The target is holo-[acyl-carrier-protein] synthase from Salmonella enteritidis PT4.

Target sequence: MAILGLGTDIVEIARIEAVISRSGERLARRVLSDNEWAIWETHQQPVRFLAKRFAVKEAAAKAFGTGIRNGLAFNQFEVFNDELGKPRLRLWGEALTLAEKLGVAHMHVTLADERHYACATVILES

Starting minibinder: SIREELTDLLVANHEPEVPFEIEARLMREVIAQIVKHFGLTSEEFRQILREVERRSRAIYDRAHS

This is the structural model for those sequences.
């Protein structure tokens, strides 16, 4: 096993709240996969949920070394919790193609938050 | 070593726009999860944490001088 990439991102939750207040659901439609959207629509803390997803997806893009561009989109990265409640990533489309090309066998996700910020780290492993 | 490699990668991802004390607190939790994932020791956890904080603070201080 080797580390192919690591990315970290920290998101201010109030920034996400401000975007939602200004433009409604537009950010969520760009960021969330269909499965994540279904959860978000009835979530008890929708701003914090979205901030965490955004942080993980930005961290993932950094780990790949590309950012969200060149055919990559936020909704190609899907965050879900496994049976133990641990955050995981599932990739679709161009993100999946890139991961396969780079030989990514495992992806590790960490998530931490506090009152004002959410922090995520993504590690890509062979 | 995996410890040195993780330290370098985490420092490279330092967020200079975030208040340092907040970043340090969040990174402690992140590093704890990473240490558990790779099966590293408590001593390795302390070494990674100390070096990430030291190197990130130096970068932060230069950026805000």

The structures and binding effects described here, however plausible, were computed rather than measured.

## Step 1: I34→T

The mutation I34→T, in the binder's second helix, left predicted affinity essentially unchanged. Isoleucine had rested against target I123, whereas the smaller, polar threonine only grazed it, along with H108 and T110. New contacts elsewhere, including binder V30 with target T121, may have compensated. The starting design remained the parent.

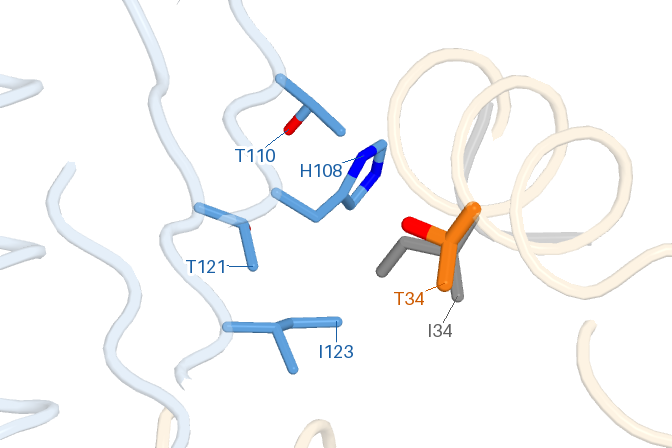
I34→T near target H108, T110 and I123, with the old side chain gray, the new one orange and target residues blue. These views use one predicted model apiece and draw its polar contacts as dashes; the text goes by what most predictions agree on, which may be fewer bonds.

## Step 2: L26→V, M27→I, F38→I

Predicted affinity fell sharply with L26→V, M27→I and F38→I, all in helix 2, and they were discarded. Binder L26 had covered target A112, D113, E114 and C119, and F38 had nestled among target M1, I3, I123 and E125; binder M27 was marginal. Shorter, β-branched replacements may fill these sites poorly, but the complex could not be modelled reliably.

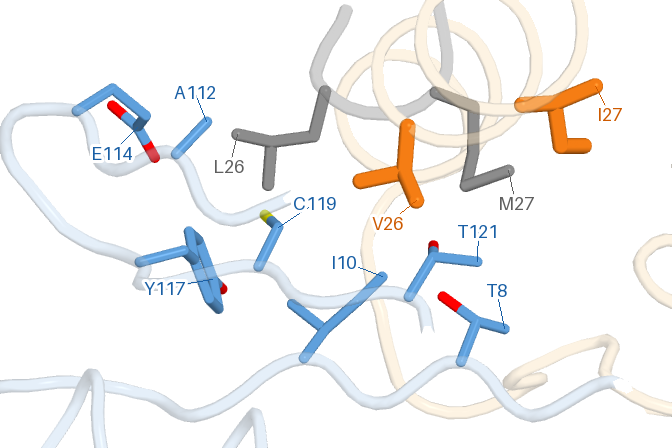
L26→V and M27→I near target T8, A112, E114 and C119.

## Step 3: V30→N, Q33→F, F38→A

Another helix 2 set, V30→N, Q33→F and F38→A, was expected to hurt binding badly and was dropped. No dependable binding mode emerged, leaving only inference. Asparagine put a polar group near target A112 and C119, phenylalanine could not reproduce the hydrogen bond from binder Q33 to the target L111 backbone, and alanine removed the ring at 38.

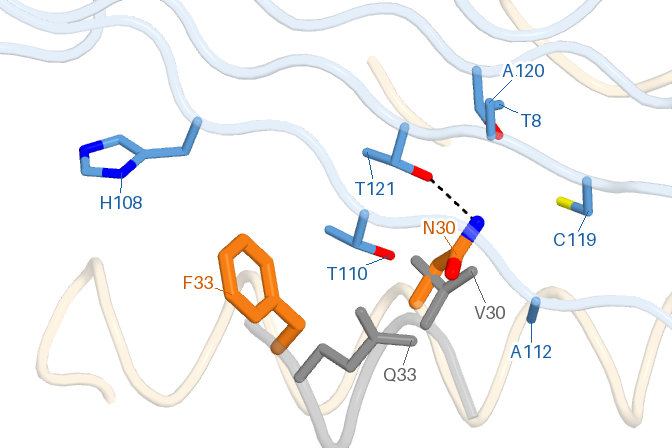
V30→N and Q33→F near target T110, A112, C119 and T121.

## Step 4: I34→L

With I34→L, predicted affinity rose slightly, giving a new parent. Leucine met target I123 just as isoleucine had, so the benefit may have been indirect. Binder L26 now reached target I10 and binder V30 reached target T121, although helix 1 lost some contact with target I3.

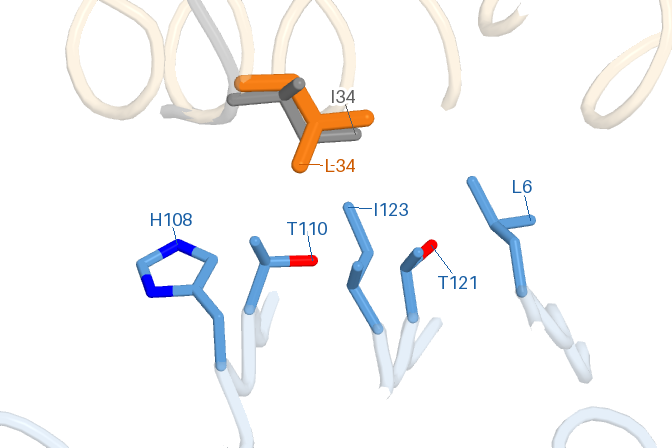
I34→L beside target T121 and I123.

## Step 5: E15→T

E15→T, in the loop after helix 1, made no appreciable difference to predicted affinity and was not kept. Glutamate had lain against target I10 and formed a salt bridge with K62, but sat close to the like-charged D9. Threonine merely brushed I10. Losing an attraction and a repulsion together may have evened out.

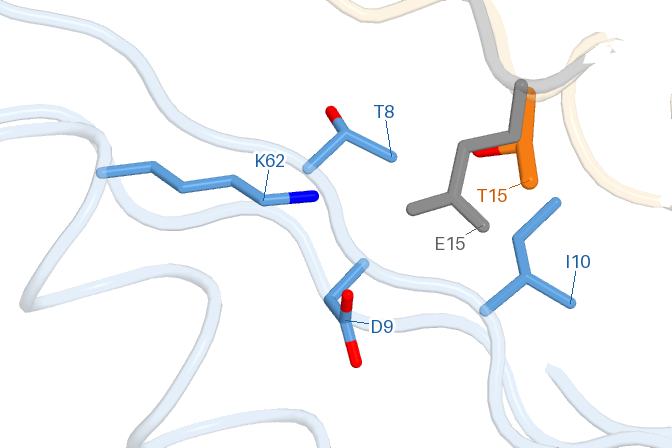
E15→T beside target D9, I10 and K62.

## Step 6: E5→Y, E15→M, F38→V

Combining E5→Y, E15→M and F38→V decreased predicted affinity greatly, so the parent stood. Binder E5, in helix 1, had only skimmed target I3. Methionine could not keep the salt bridge to target K62, and valine lacked phenylalanine's reach toward target M1, I3 and I123. The binder's placement was too uncertain to show which mattered.

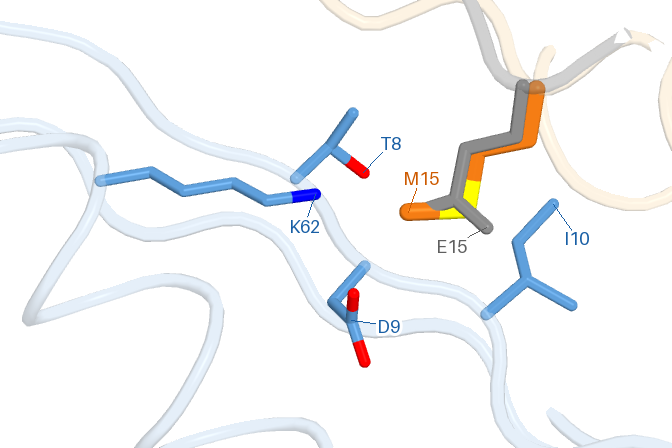
E15→M near target D9, I10 and K62.

## Step 7: L9→F, N13→S, I22→F

L9→F and N13→S in helix 1, with I22→F in helix 2, brought a steep fall in predicted affinity and were rejected. Binder N13 had hydrogen-bonded to the backbone of target L6 and T8, and the shorter serine lost those bonds. F9 spread along the same target strand, while F22 kept target Y117 but lost E114. The missing hydrogen bonds are a plausible cause, though not an isolated one.

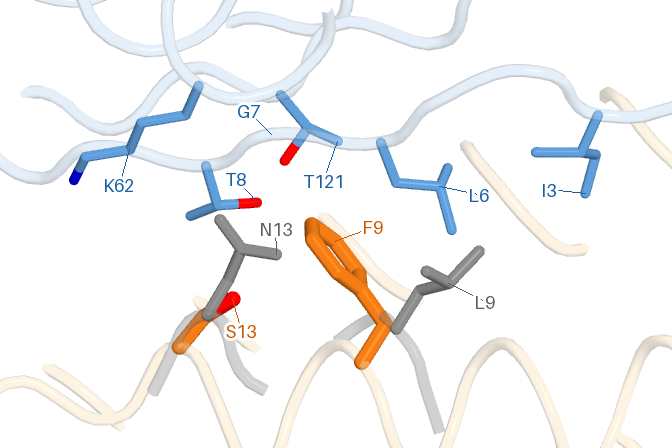
L9→F and N13→S along target L6, G7 and T8.

## Step 8: E15→Q, L34→I, H37→E

Predicted affinity increased with E15→Q, L34→I and H37→E, and this variant became the parent. Neutral Q15 gave up the salt bridge to target K62, but escaped the repulsion from D9 and hydrogen-bonded to the I10 backbone. In helix 2, E37 traded histidine's hydrogen bond to target E125 for one to H108, plus salt bridges with K86 and R88. The restored binder I34 still touched target I123. Either polar mutation could account for the gain.

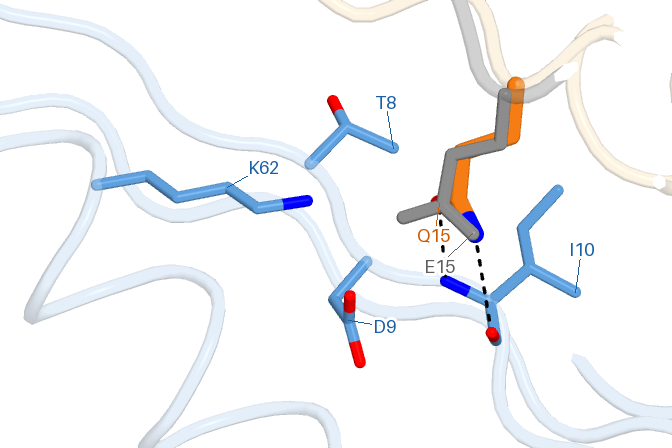
E15→Q beside target D9, I10 and K62.

## Step 9: M27→E, Q33→H, F38→K

Together, M27→E, Q33→H and F38→K were expected to hurt, and the parent was retained. Binder E27 found no lasting partner, and H33 lay against target H108 without the bond to the L111 backbone. Binder K38 bonded to the target M1 backbone and paired with E125. However, the binder shifted and helix 1 lost contacts with target I3 and L6, which may have outweighed the new polar interactions.

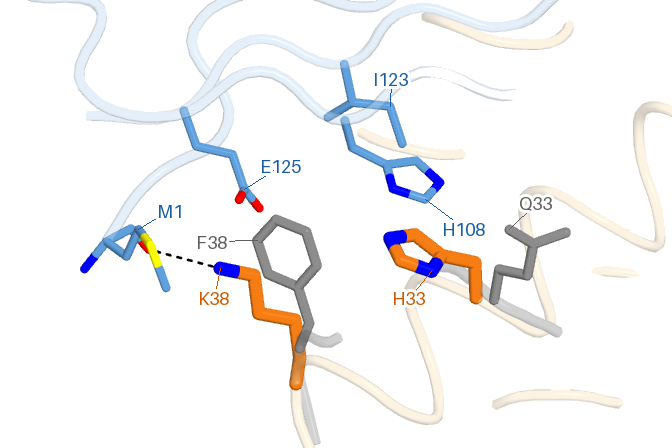
F38→K and Q33→H near target M1, H108 and E125, with the old binder laid onto the new pose.

## Step 10: Q15→K, V18→Y, E29→Y

The loop mutations Q15→K and V18→Y, with E29→Y in helix 2, caused a large decrease in predicted affinity and were set aside. Lysine mirrored glutamate's dilemma, pairing with target D9 while approaching the like-charged K62. Binder Y18 took over the bond to the target I10 backbone, and Y29 stayed on target A112. Binder I22 and L26 lost contact with target E114, perhaps because the bulkier residues unseated helix 2.

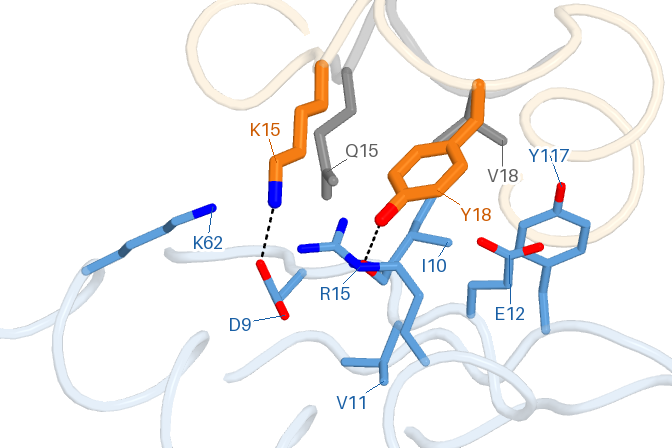
V18→Y and Q15→K near target D9, I10, K62 and Y117.

## Step 11: Q33→E, E37→N, Y60→E

Predicted affinity fell with Q33→E, E37→N and Y60→E, leaving the parent in place. Binder E33 still touched target T110 but, lacking an amide donor, lost the bond to the L111 backbone. Binder N37 replaced the salt bridges with a hydrogen bond to target K86. Position 60, in helix 3, had no consistent target contact before or after.

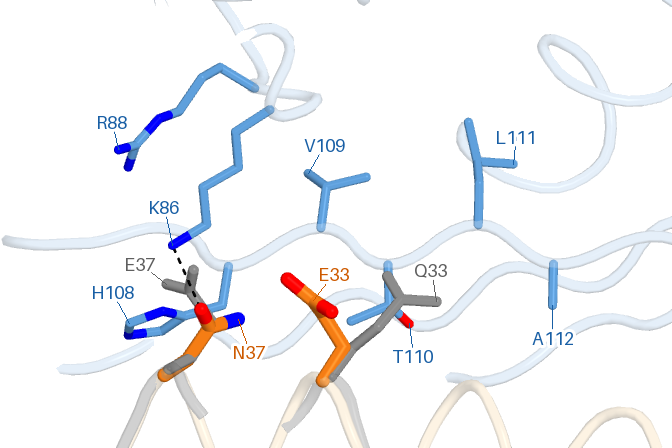
E37→N and Q33→E near target K86, R88, T110 and L111.

## Step 12: E23→Y, E29→K, E37→N

The helix 2 mutations E23→Y, E29→K and E37→N were expected to help slightly and were carried forward. Binder Y23 offered target I10 a more hydrophobic neighbor, and K29 added a hydrogen bond to the target D113 backbone while staying on A112. Binder N37 again bonded to target K86. Its presence here suggests that Q33→E contributed to the previous loss, although its new companions could have masked a cost.

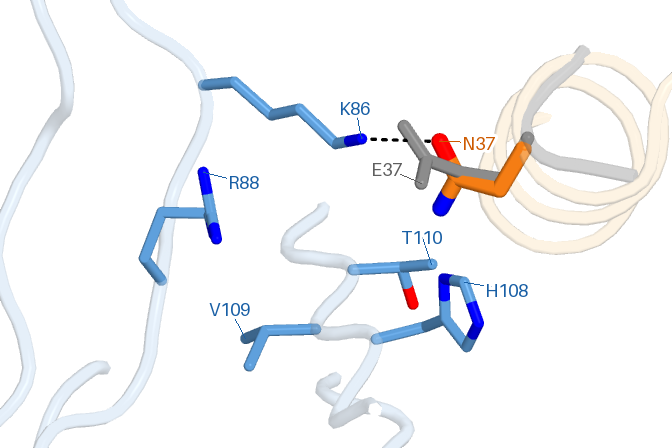
E37→N beside target K86, R88 and H108.

## Step 13: L10→M

Predicted affinity held about steady with L10→M in helix 1, so the parent kept its leucine. Both side chains leaned on target L6, which apparently accepts either of these similarly sized hydrophobic residues.

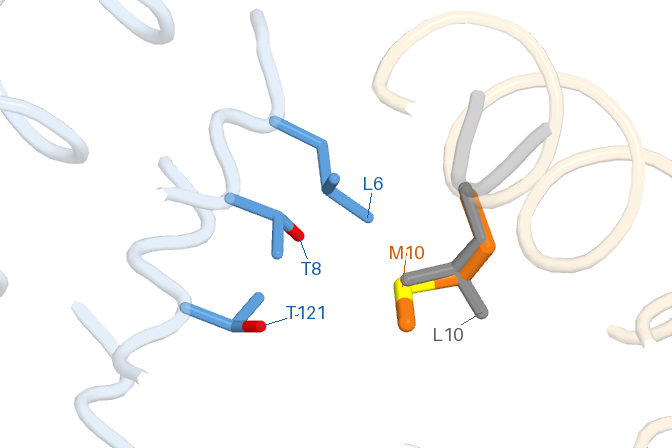
L10→M near target L6, T8 and T121.

## Step 14: E5→W

E5→W, also in helix 1, decreased predicted affinity and was not adopted. Tryptophan kept glutamate's contact with target I3 and added A2, so the contacts do not explain the loss.

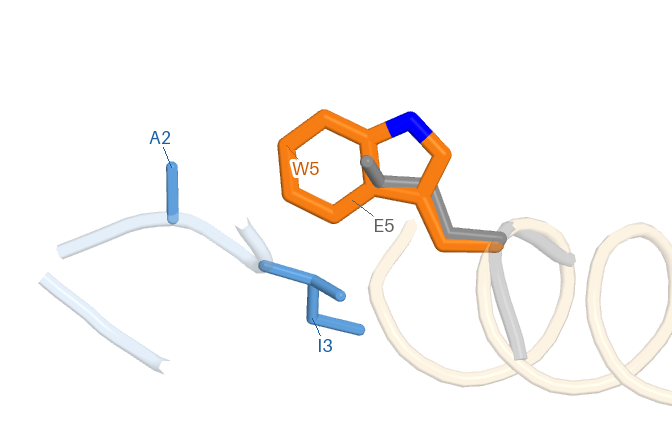
E5→W beside target A2 and I3.

## Step 15: F38→T

With F38→T alone, predicted affinity fell, and the parent stayed. The ring had lain against target H108 and I123, whereas threonine reached only M1, and binder N37 lost its bond to target K86. This suggests that the site needs a large hydrophobic group, consistent with the losses in every earlier set that replaced F38.

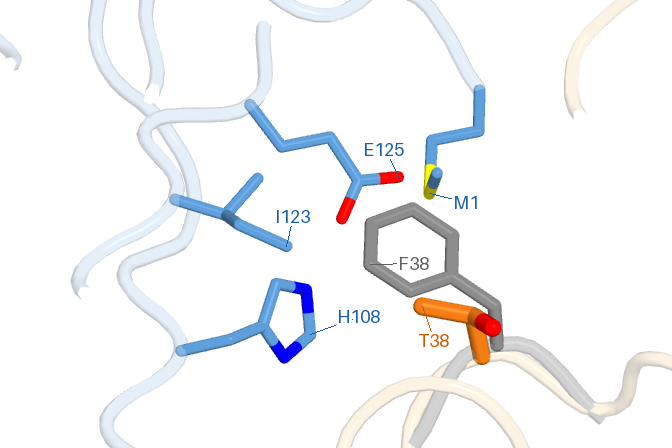
F38→T near target M1, H108, I123 and E125.

## The resulting design

The best design came from step 12. It differed from the start by E15→Q, E23→Y, E29→K and H37→N, and had far higher predicted affinity and a confidently modelled interface.

Final sequence: SIREELTDLLVANHQPEVPFEIYARLMRKVIAQIVKNFGLTSEEFRQILREVERRSRAIYDRAHS

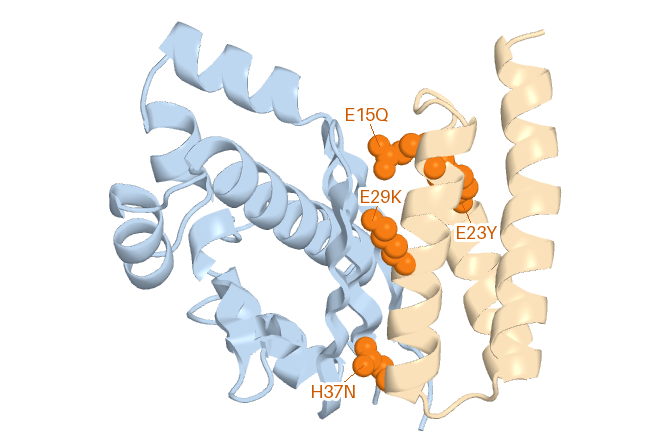
The final complex, with the target pale blue, the binder pale orange and side chains that differ from the start as orange spheres.

The predictions favor a hydrophobic face laid across the target's strands: binder L9 and L10 on target L6, binder V18, I22 and L26 around target I10, Y117 and C119, and binder F38 against target H108 and I123. The case for the ring at 38 is the most direct. Position 10 tolerated methionine, and 34 took leucine or threonine.

They also favor amides at binder 13, 15 and 33 that hydrogen-bond to target backbone, with tyrosine at 23, lysine at 29 and a polar partner for target K86 at 37, though these preferences rest on combined mutations. A neutral residue at 15 appears to suit the opposing charges of target D9 and K62. The predictions argue against a smaller or charged residue at 38, tryptophan at 5 and, more tentatively, shortening binder L26 or giving up the backbone bonds made by N13 and Q33.